Researcher: The target is a peptidase A2 domain-containing protein from a Chloroflexota bacterium: MAIVGYYKDDAPPAPYVYGEVYLPDLRLHGDIEFLVDTGADATSLMPDDMALIGVDISRIGRRYQKVDGVGGEARYKRTKAVLRFQDHDAFGHFQEFEIDIHLMAGREGQQLPSLLGRDILNECECTLDGVREGVALRRLTAGG

The starting design is a 91-residue minibinder: MSEAIKKAKEIASKIIESAKEGKNEEIQKYSNEYIELIKGKDKEIYLDVLIEKIKEAGLEPEEFEKYKQIIVQVGNAKYGIKKLKELLEKQ

Predicted structure:
Amino acid sequence: MAIVGYYKDDAPPAPYVYGEVYLPDLRLHGDIEFLVDTGADATSLMPDDMALIGVDISRIGRRYQKVDGVGGEARYKRTKAVLRFQDHDAFGHFQEFEIDIHLMAGREGQQLPSLLGRDILNECECTLDGVREGVALRRLTAGG
Amino acid sequence: MSEAIKKAKEIASKIIESAKEGKNEEIQKYSNEYIELIKGKDKEIYLDVLIEKIKEAGLEPEEFEKYKQIIVQVGNAKYGIKKLKELLEKQ
């Protein structure tokens, strides 16, 4: 069972996967284009994507948590998420991942991509092929 | 018109016919042929071809999710889904 992505014309080209994110505790959902990022400990939504799906991080009644990243310290809040990706081996079928997603603090307008991190990638055999422009995440066991 | 664009139109027509008939295995087959055709090419151009063929066949609201799934398989999903949404809104 495979989740298939694509390379975009970033500079340099970068691998992405497209999926649906459901945030049941916030009663929100939306489509997210995730950068595949083996350097990210956890999957995260960035401010521009949060704005698009309607997440107002200031209204979530939890304290910020901190993580070190490129360019210094980042702050986030966690929430339950169901990520839903198309199964490329069987049209009409989907793969679902239940995670605690990181809602990243920051300014809108920086066009930072949301990140697909090792919380999901470690469940997959990952292929990132810049020559053939291939992105595939193969979950070795079906189910959630 | 390039030969690649002519072939893309032919394969796109087969994808749409298969989608309207609910033949998921054929949708997957022709989507795979489309992916192979456009490998290494400007995907926005070929997504535009696919969107135009959907427009020609008529986009019913209940078909949106199925065409969205097809677009996600072809690549550059954010661009293609935006165009599909715009097409639905104009009808």

How does it sit?

Modeller: All structures and effects here are computed predictions, with no binding measurements behind them. Binder residues N24, I27 and Q28 in helix 2, and K66, Q69 and I70 in helix 4, surround F91 on a target loop. Helix 4 also crosses the target's strands at Y18, D31 and Q86, and the following binder loop reaches target Y6 and E33. This is our baseline until a design improves on it.

Researcher: What does E60T do? Binder E60 sits in a loop, with no stable target contact.

Modeller: Predicted binding stays about the same, so the baseline stands. Threonine finds no partner either, which may explain that, although binder Q73 loses its hydrogen bond to target Q86.

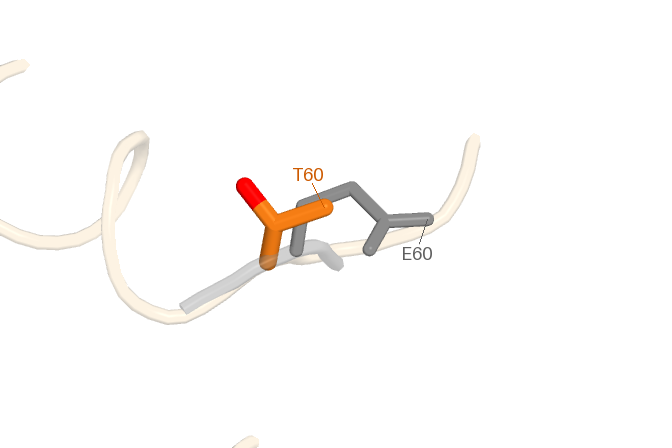
E60T is shown with the old side chain gray and the new one orange; target residues, blue in close-ups, are too distant to appear. These views use one predicted model apiece and draw its polar contacts as dashes; some don't hold up in repeat predictions, and the text doesn't count them.

Researcher: Binder K68, in helix 4, forms a salt bridge with target D31. What about K68L?

Modeller: It is predicted to diminish binding greatly, and the binder can no longer be placed reliably. Leucine cannot pair with an acidic side chain, so losing that attraction is the likely cause.

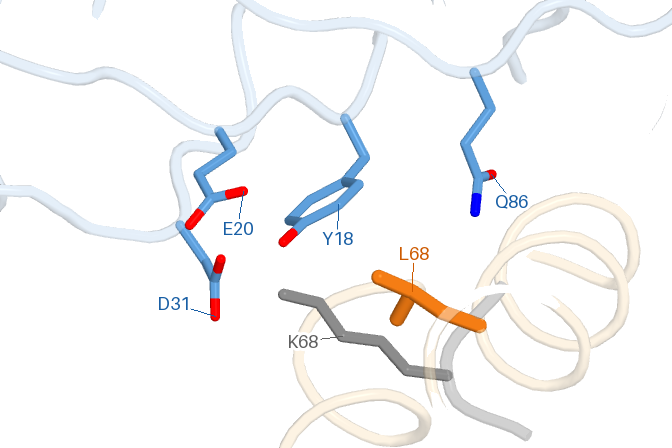
K68L is shown with target Y18, E20, D31 and Q86.

Researcher: And A77S? This binder loop alanine rests against target Y6 and Y18, and its backbone hydrogen-bonds to Y6.

Modeller: The substitution is predicted to boost binding and enters the baseline. Serine stays against Y18, but the Y6 hydrogen bond goes, as does a salt bridge from binder K43 to target E133. These contacts don't explain the gain.

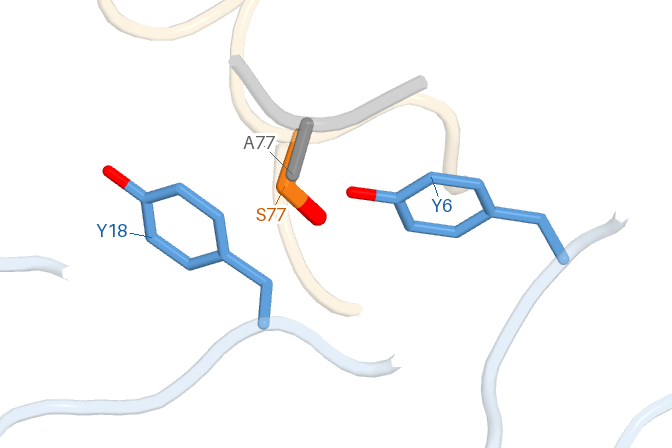
A77S is shown with target Y6 and Y18.

Researcher: How do N32D, K66R and N76D fare together? Binder N32 in helix 2 grazes target H88, K66 lies against target F91, and loop residue N76 brushes target Y6.

Modeller: They leave predicted binding essentially unchanged and aren't kept. D32 still grazes H88, R66 hardly reaches F91, and D76 sits near the similarly charged target E33. The combination seems tolerated despite that possible repulsion.

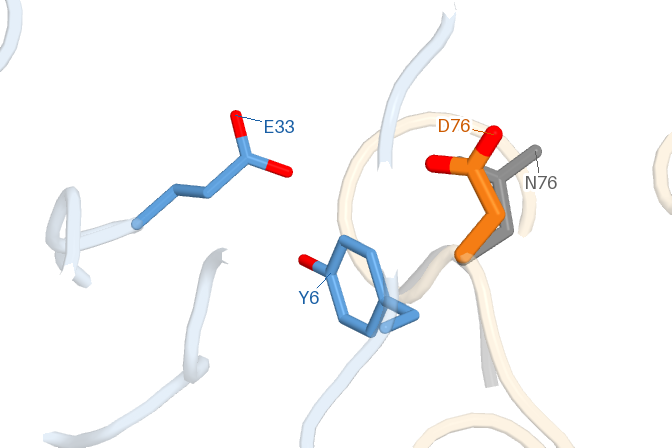
N76D is shown with target Y6 and E33.

Researcher: K55E reverses a charge in binder helix 3, at a position without lasting target contact. What happens?

Modeller: That is predicted to diminish binding. Glutamate has no lasting contact either, so the interface offers no direct explanation.

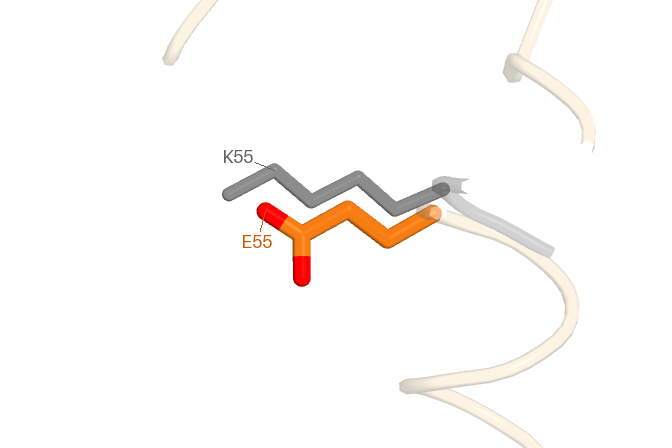
K55E is shown with no target residue close enough to draw.

Researcher: What about N24D, Q28E and V72F? Binder N24 and Q28 touch target F91, Q28 hydrogen-bonds to the target backbone at H88, A90 and F91, and V72 in helix 4 meets target Y18 and Q86.

Modeller: Together they are predicted to diminish binding sharply. D24 and F72 keep the same partners, while E28 loses those hydrogen bonds and only skims the loop. Added negative charge near target D89 or crowding by phenylalanine could contribute, but no substitution is isolated.

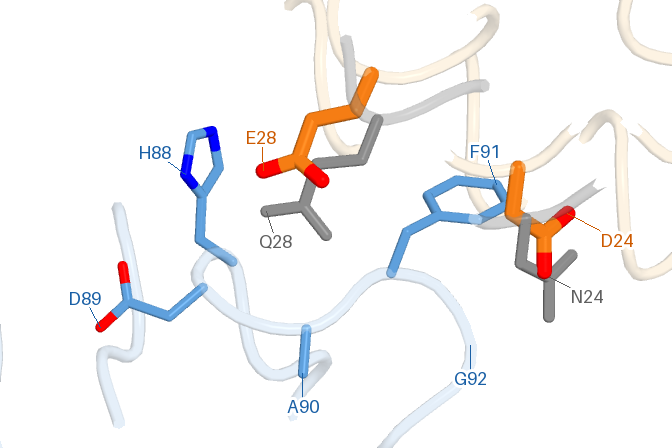
Q28E and N24D are shown with the target loop from H88 to G92.

Researcher: And N24L, I27E and K43L? Binder N24 and I27 flank target F91, while K43 in helix 3 just reaches target Y6.

Modeller: This design is predicted to diminish binding severely, and it has no dependable placement from which to read contacts. A charged glutamate beside F91's nonpolar ring is one plausible cause, though the other substitutions may matter too.

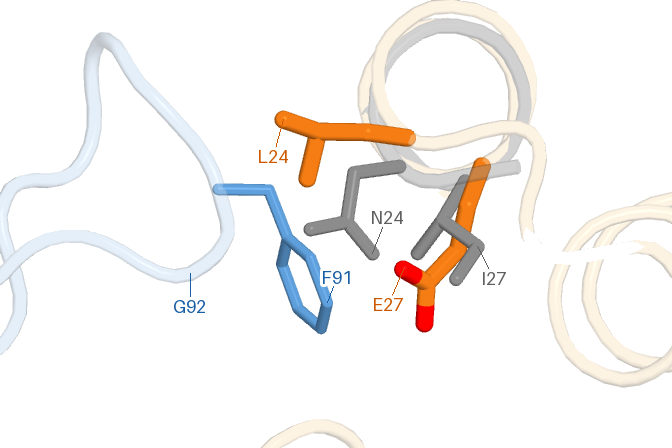
N24L and I27E are laid onto the earlier design's pose, beside target F91 and G92.

Researcher: What does I27V alone do to that contact with target F91?

Modeller: It is predicted to diminish binding. Valine still touches the ring but, being a carbon smaller, probably fills the space less well.

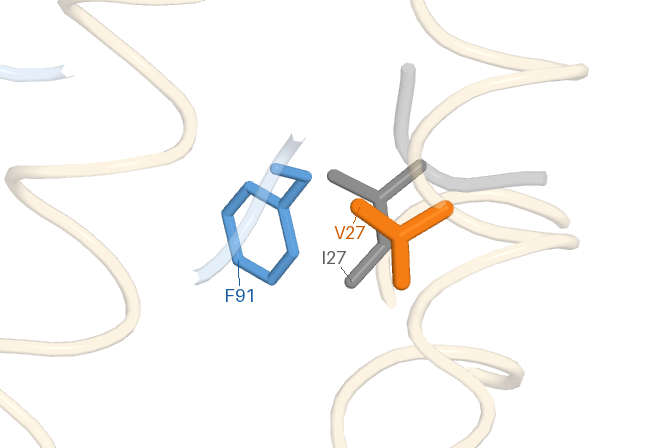
I27V is shown with target F91.

Researcher: Binder Q73, in helix 4, lies against target H88 and F91 and hydrogen-bonds to H88's backbone. How does Q73H fare?

Modeller: Histidine is predicted to boost binding, and it joins S77 in the baseline. It touches both residues and bonds to H88 through its own backbone, while binder Q28 loses its bond to H88. The flat histidine ring may fit this aromatic patch better than a flexible glutamine.

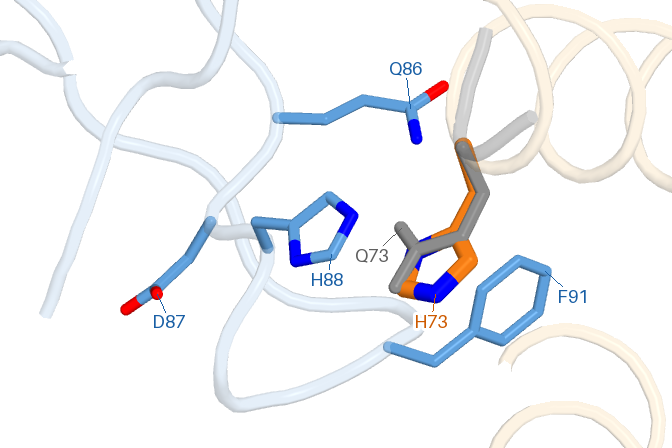
Q73H is shown with target Q86, D87, H88 and F91.

Researcher: Take K68H, N76S and K78Q. Binder K68 now forms salt bridges with target E20 and D31. In the binder loop, N76 hydrogen-bonds to target V4 and Y6 and touches Y6 and Y18, while K78 meets target Y18 and E33.

Modeller: The set is predicted to diminish binding greatly. H68 has only a hydrogen bond to D31, S76 loses the V4 bond, and Q78 keeps Y18 but trades E33 for a bond to D31's backbone. Removing positive charge from this acidic surface is a likely cause, consistent with K68L, though the effects can't be separated.

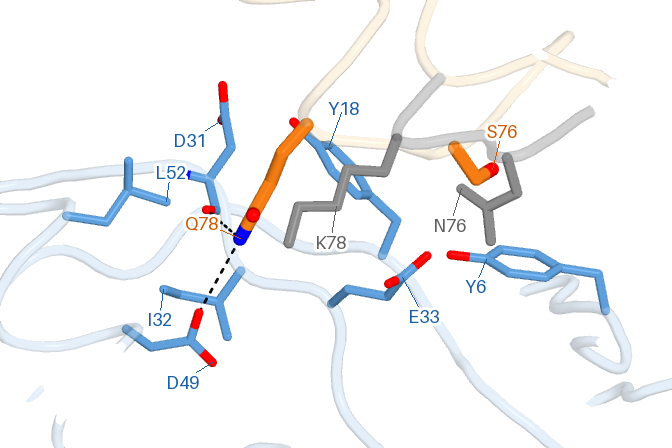
K78Q and N76S are shown with target residues including Y6, Y18, D31 and E33.

Researcher: What about N24D, K66R and S77L? Binder N24 and K66 contact target F91, and S77 grazes target Y6.

Modeller: They are predicted to diminish binding. D24 and R66 stay on F91, L77 meets target Y18, and binder Q28 regains its bond to target H88, so the contacts don't account for the decline. N24D also appeared in an earlier losing design, which makes it a suspect only.

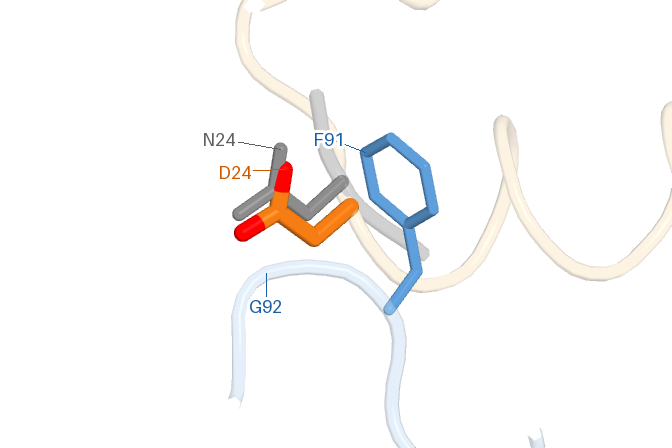
N24D is shown with target F91 and G92.

Researcher: And K43A, Q69L and V72S? Binder K43 brushes target Y6. Q69 nestles against target Q86, F91 and F94, its backbone bonding to Q86, and V72 covers target Y18 and Q86.

Modeller: This combination is predicted to diminish binding steeply. L69 preserves its contacts, but A43 has no stable partner and S72 scarcely reaches Y18 or Q86. Binder K66 also leaves F91, while Q28 regains its bond to target H88. Losing valine's nonpolar cover may matter, but it isn't tested alone.

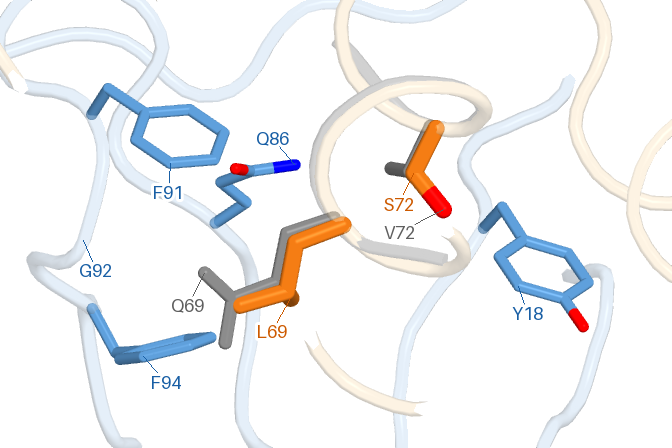
Q69L and V72S are shown with target Y18, Q86, F91, G92 and F94.

Researcher: Binder K90, in helix 5, has no persistent target contact. What does K90Y do?

Modeller: Predicted binding holds level, and the baseline stays. Tyrosine also remains off the interface, which is probably why. Elsewhere, the binder loop gains contacts with target V4, K8 and D9, while binder K66 leaves target F91 and K78 leaves target E33.

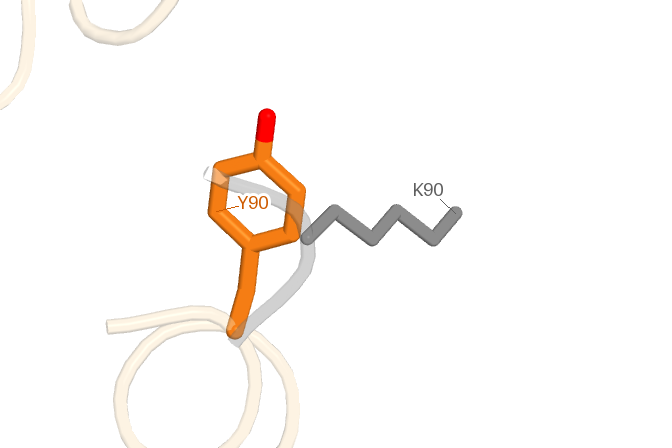
K90Y is shown with the old binder laid onto the new pose and no target residue near enough to draw.

Researcher: What about H73S, replacing the binder histidine against target H88 and F91?

Modeller: Serine is predicted to diminish binding greatly. It hydrogen-bonds to target Q86 but gives up H88 and F91, and binder Q28 loses a bond to target D89's backbone. It is probably too small to cover the patch that both glutamine and histidine reach.

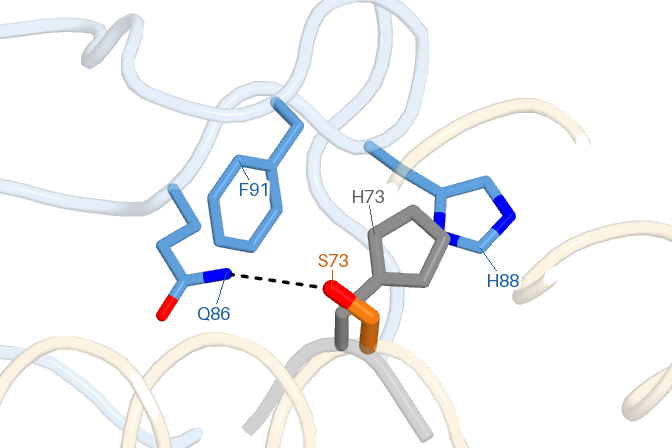
H73S is shown with target Q86, H88 and F91.

Researcher: And Q28E alone? Binder Q28 touches target F91 and hydrogen-bonds to the backbone of D89 and F91.

Modeller: Little change in binding is predicted, so it isn't kept. Glutamate loses the D89 bond but holds its F91 interactions, which may suffice. Binder K78 shifts from target E33 to a salt bridge with target D9. This suggests Q28E alone didn't cause the earlier loss with N24D and V72F, though the baseline has since changed.

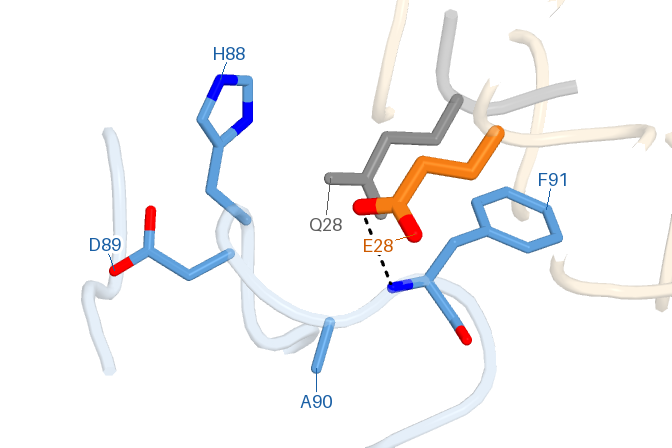
Q28E is shown with target H88, D89, A90 and F91.

Researcher: I27L rearranges the branching of a binder side chain resting on target F91. What follows?

Modeller: It is predicted to diminish binding sharply. Leucine still touches F91, but binder K66 no longer does. Since valine also falls short, the site seems to favor isoleucine's particular shape.

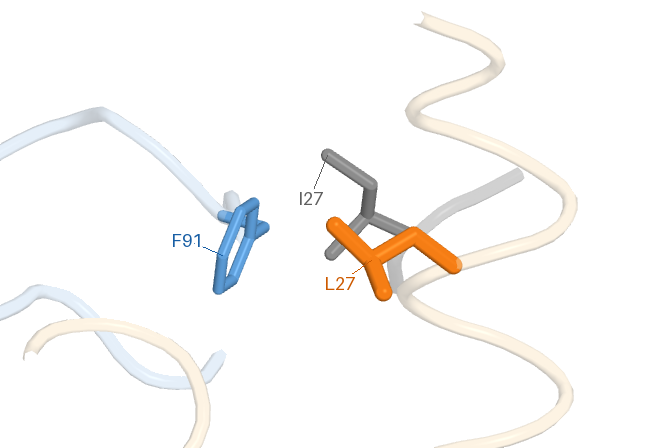
I27L is shown with target F91.

Researcher: N24Q lengthens another binder side chain on target F91. How does it fare?

Modeller: The longer amide is predicted to diminish binding greatly, although it keeps the F91 contact and binder K85 gains a salt bridge to target D31. The contacts leave this unexplained; the extra length may simply fit poorly.

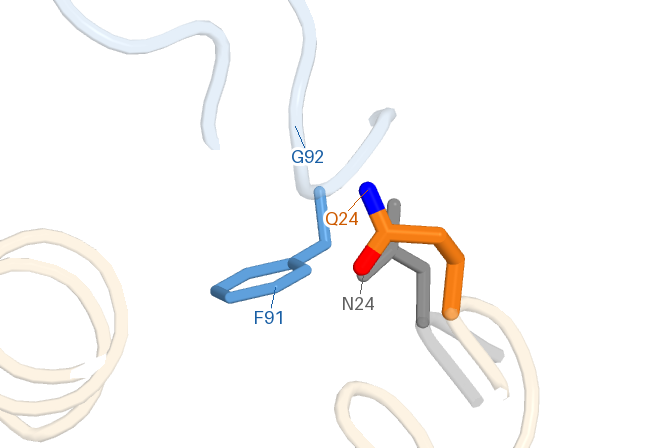
N24Q is shown with target F91 and G92.

Researcher: What about P61E, K66V and L87I? Binder K66 touches target F91, while P61 in helix 4 and L87 in helix 5 have no stable target partners.

Modeller: Together they are predicted to boost binding, giving a new baseline. V66 rests on F91, and E61 and I87 remain off the interface. Binder H73 gains a backbone hydrogen bond to target Q86, and N76 settles against target V4 and G5. Compact, nonpolar valine may suit F91, or replacing proline may adjust helix 4, but no single substitution can take the credit.

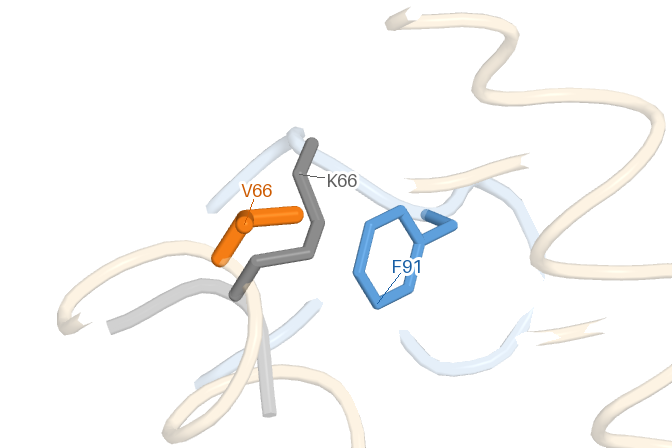
K66V is shown with target F91.

Researcher: Which design is best overall?

Modeller: That one, carrying P61E, K66V, Q73H, A77S and L87I. It is predicted to boost binding greatly over the start, with a confidently modelled interface: MSEAIKKAKEIASKIIESAKEGKNEEIQKYSNEYIELIKGKDKEIYLDVLIEKIKEAGLEEEEFEVYKQIIVHVGNSKYGIKKLKEILEKQ

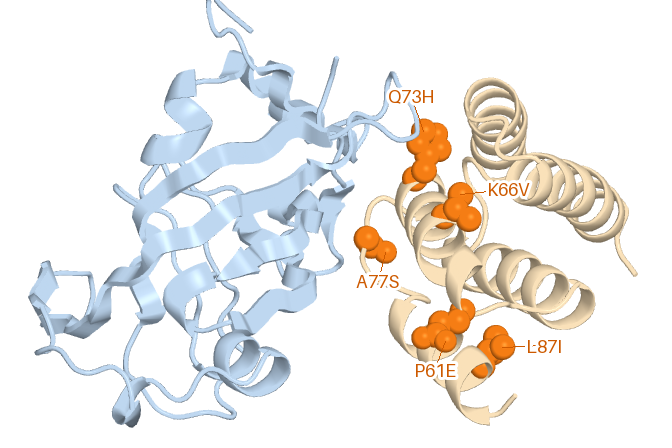
The final complex shows the target in pale blue, the binder in pale orange, and side chains that differ from the start as orange spheres.

Researcher: What does this target want from a binder?

Modeller: The predictions favor a close fit around target F91, built from binder N24, I27, Q28, V66, Q69, I70 and H73. They prefer the short amide at 24, isoleucine at 27 and histidine at 73, while 28 tolerates glutamate.

Along the strands, they favor lysine at binder 68, facing target E20 and D31, with binder K78 and K85 also meeting that acidic surface. Binder V72 and I81 give target Y18 nonpolar cover, and serine is preferred to alanine at 77, for unclear reasons.

They argue against removing the charge at 68, shrinking 73 to serine, or reversing the charge at 55. Even conservative substitutions at 24 and 27 are predicted to diminish binding, so a side chain beside F91 seems to need the right shape as well as the right chemistry.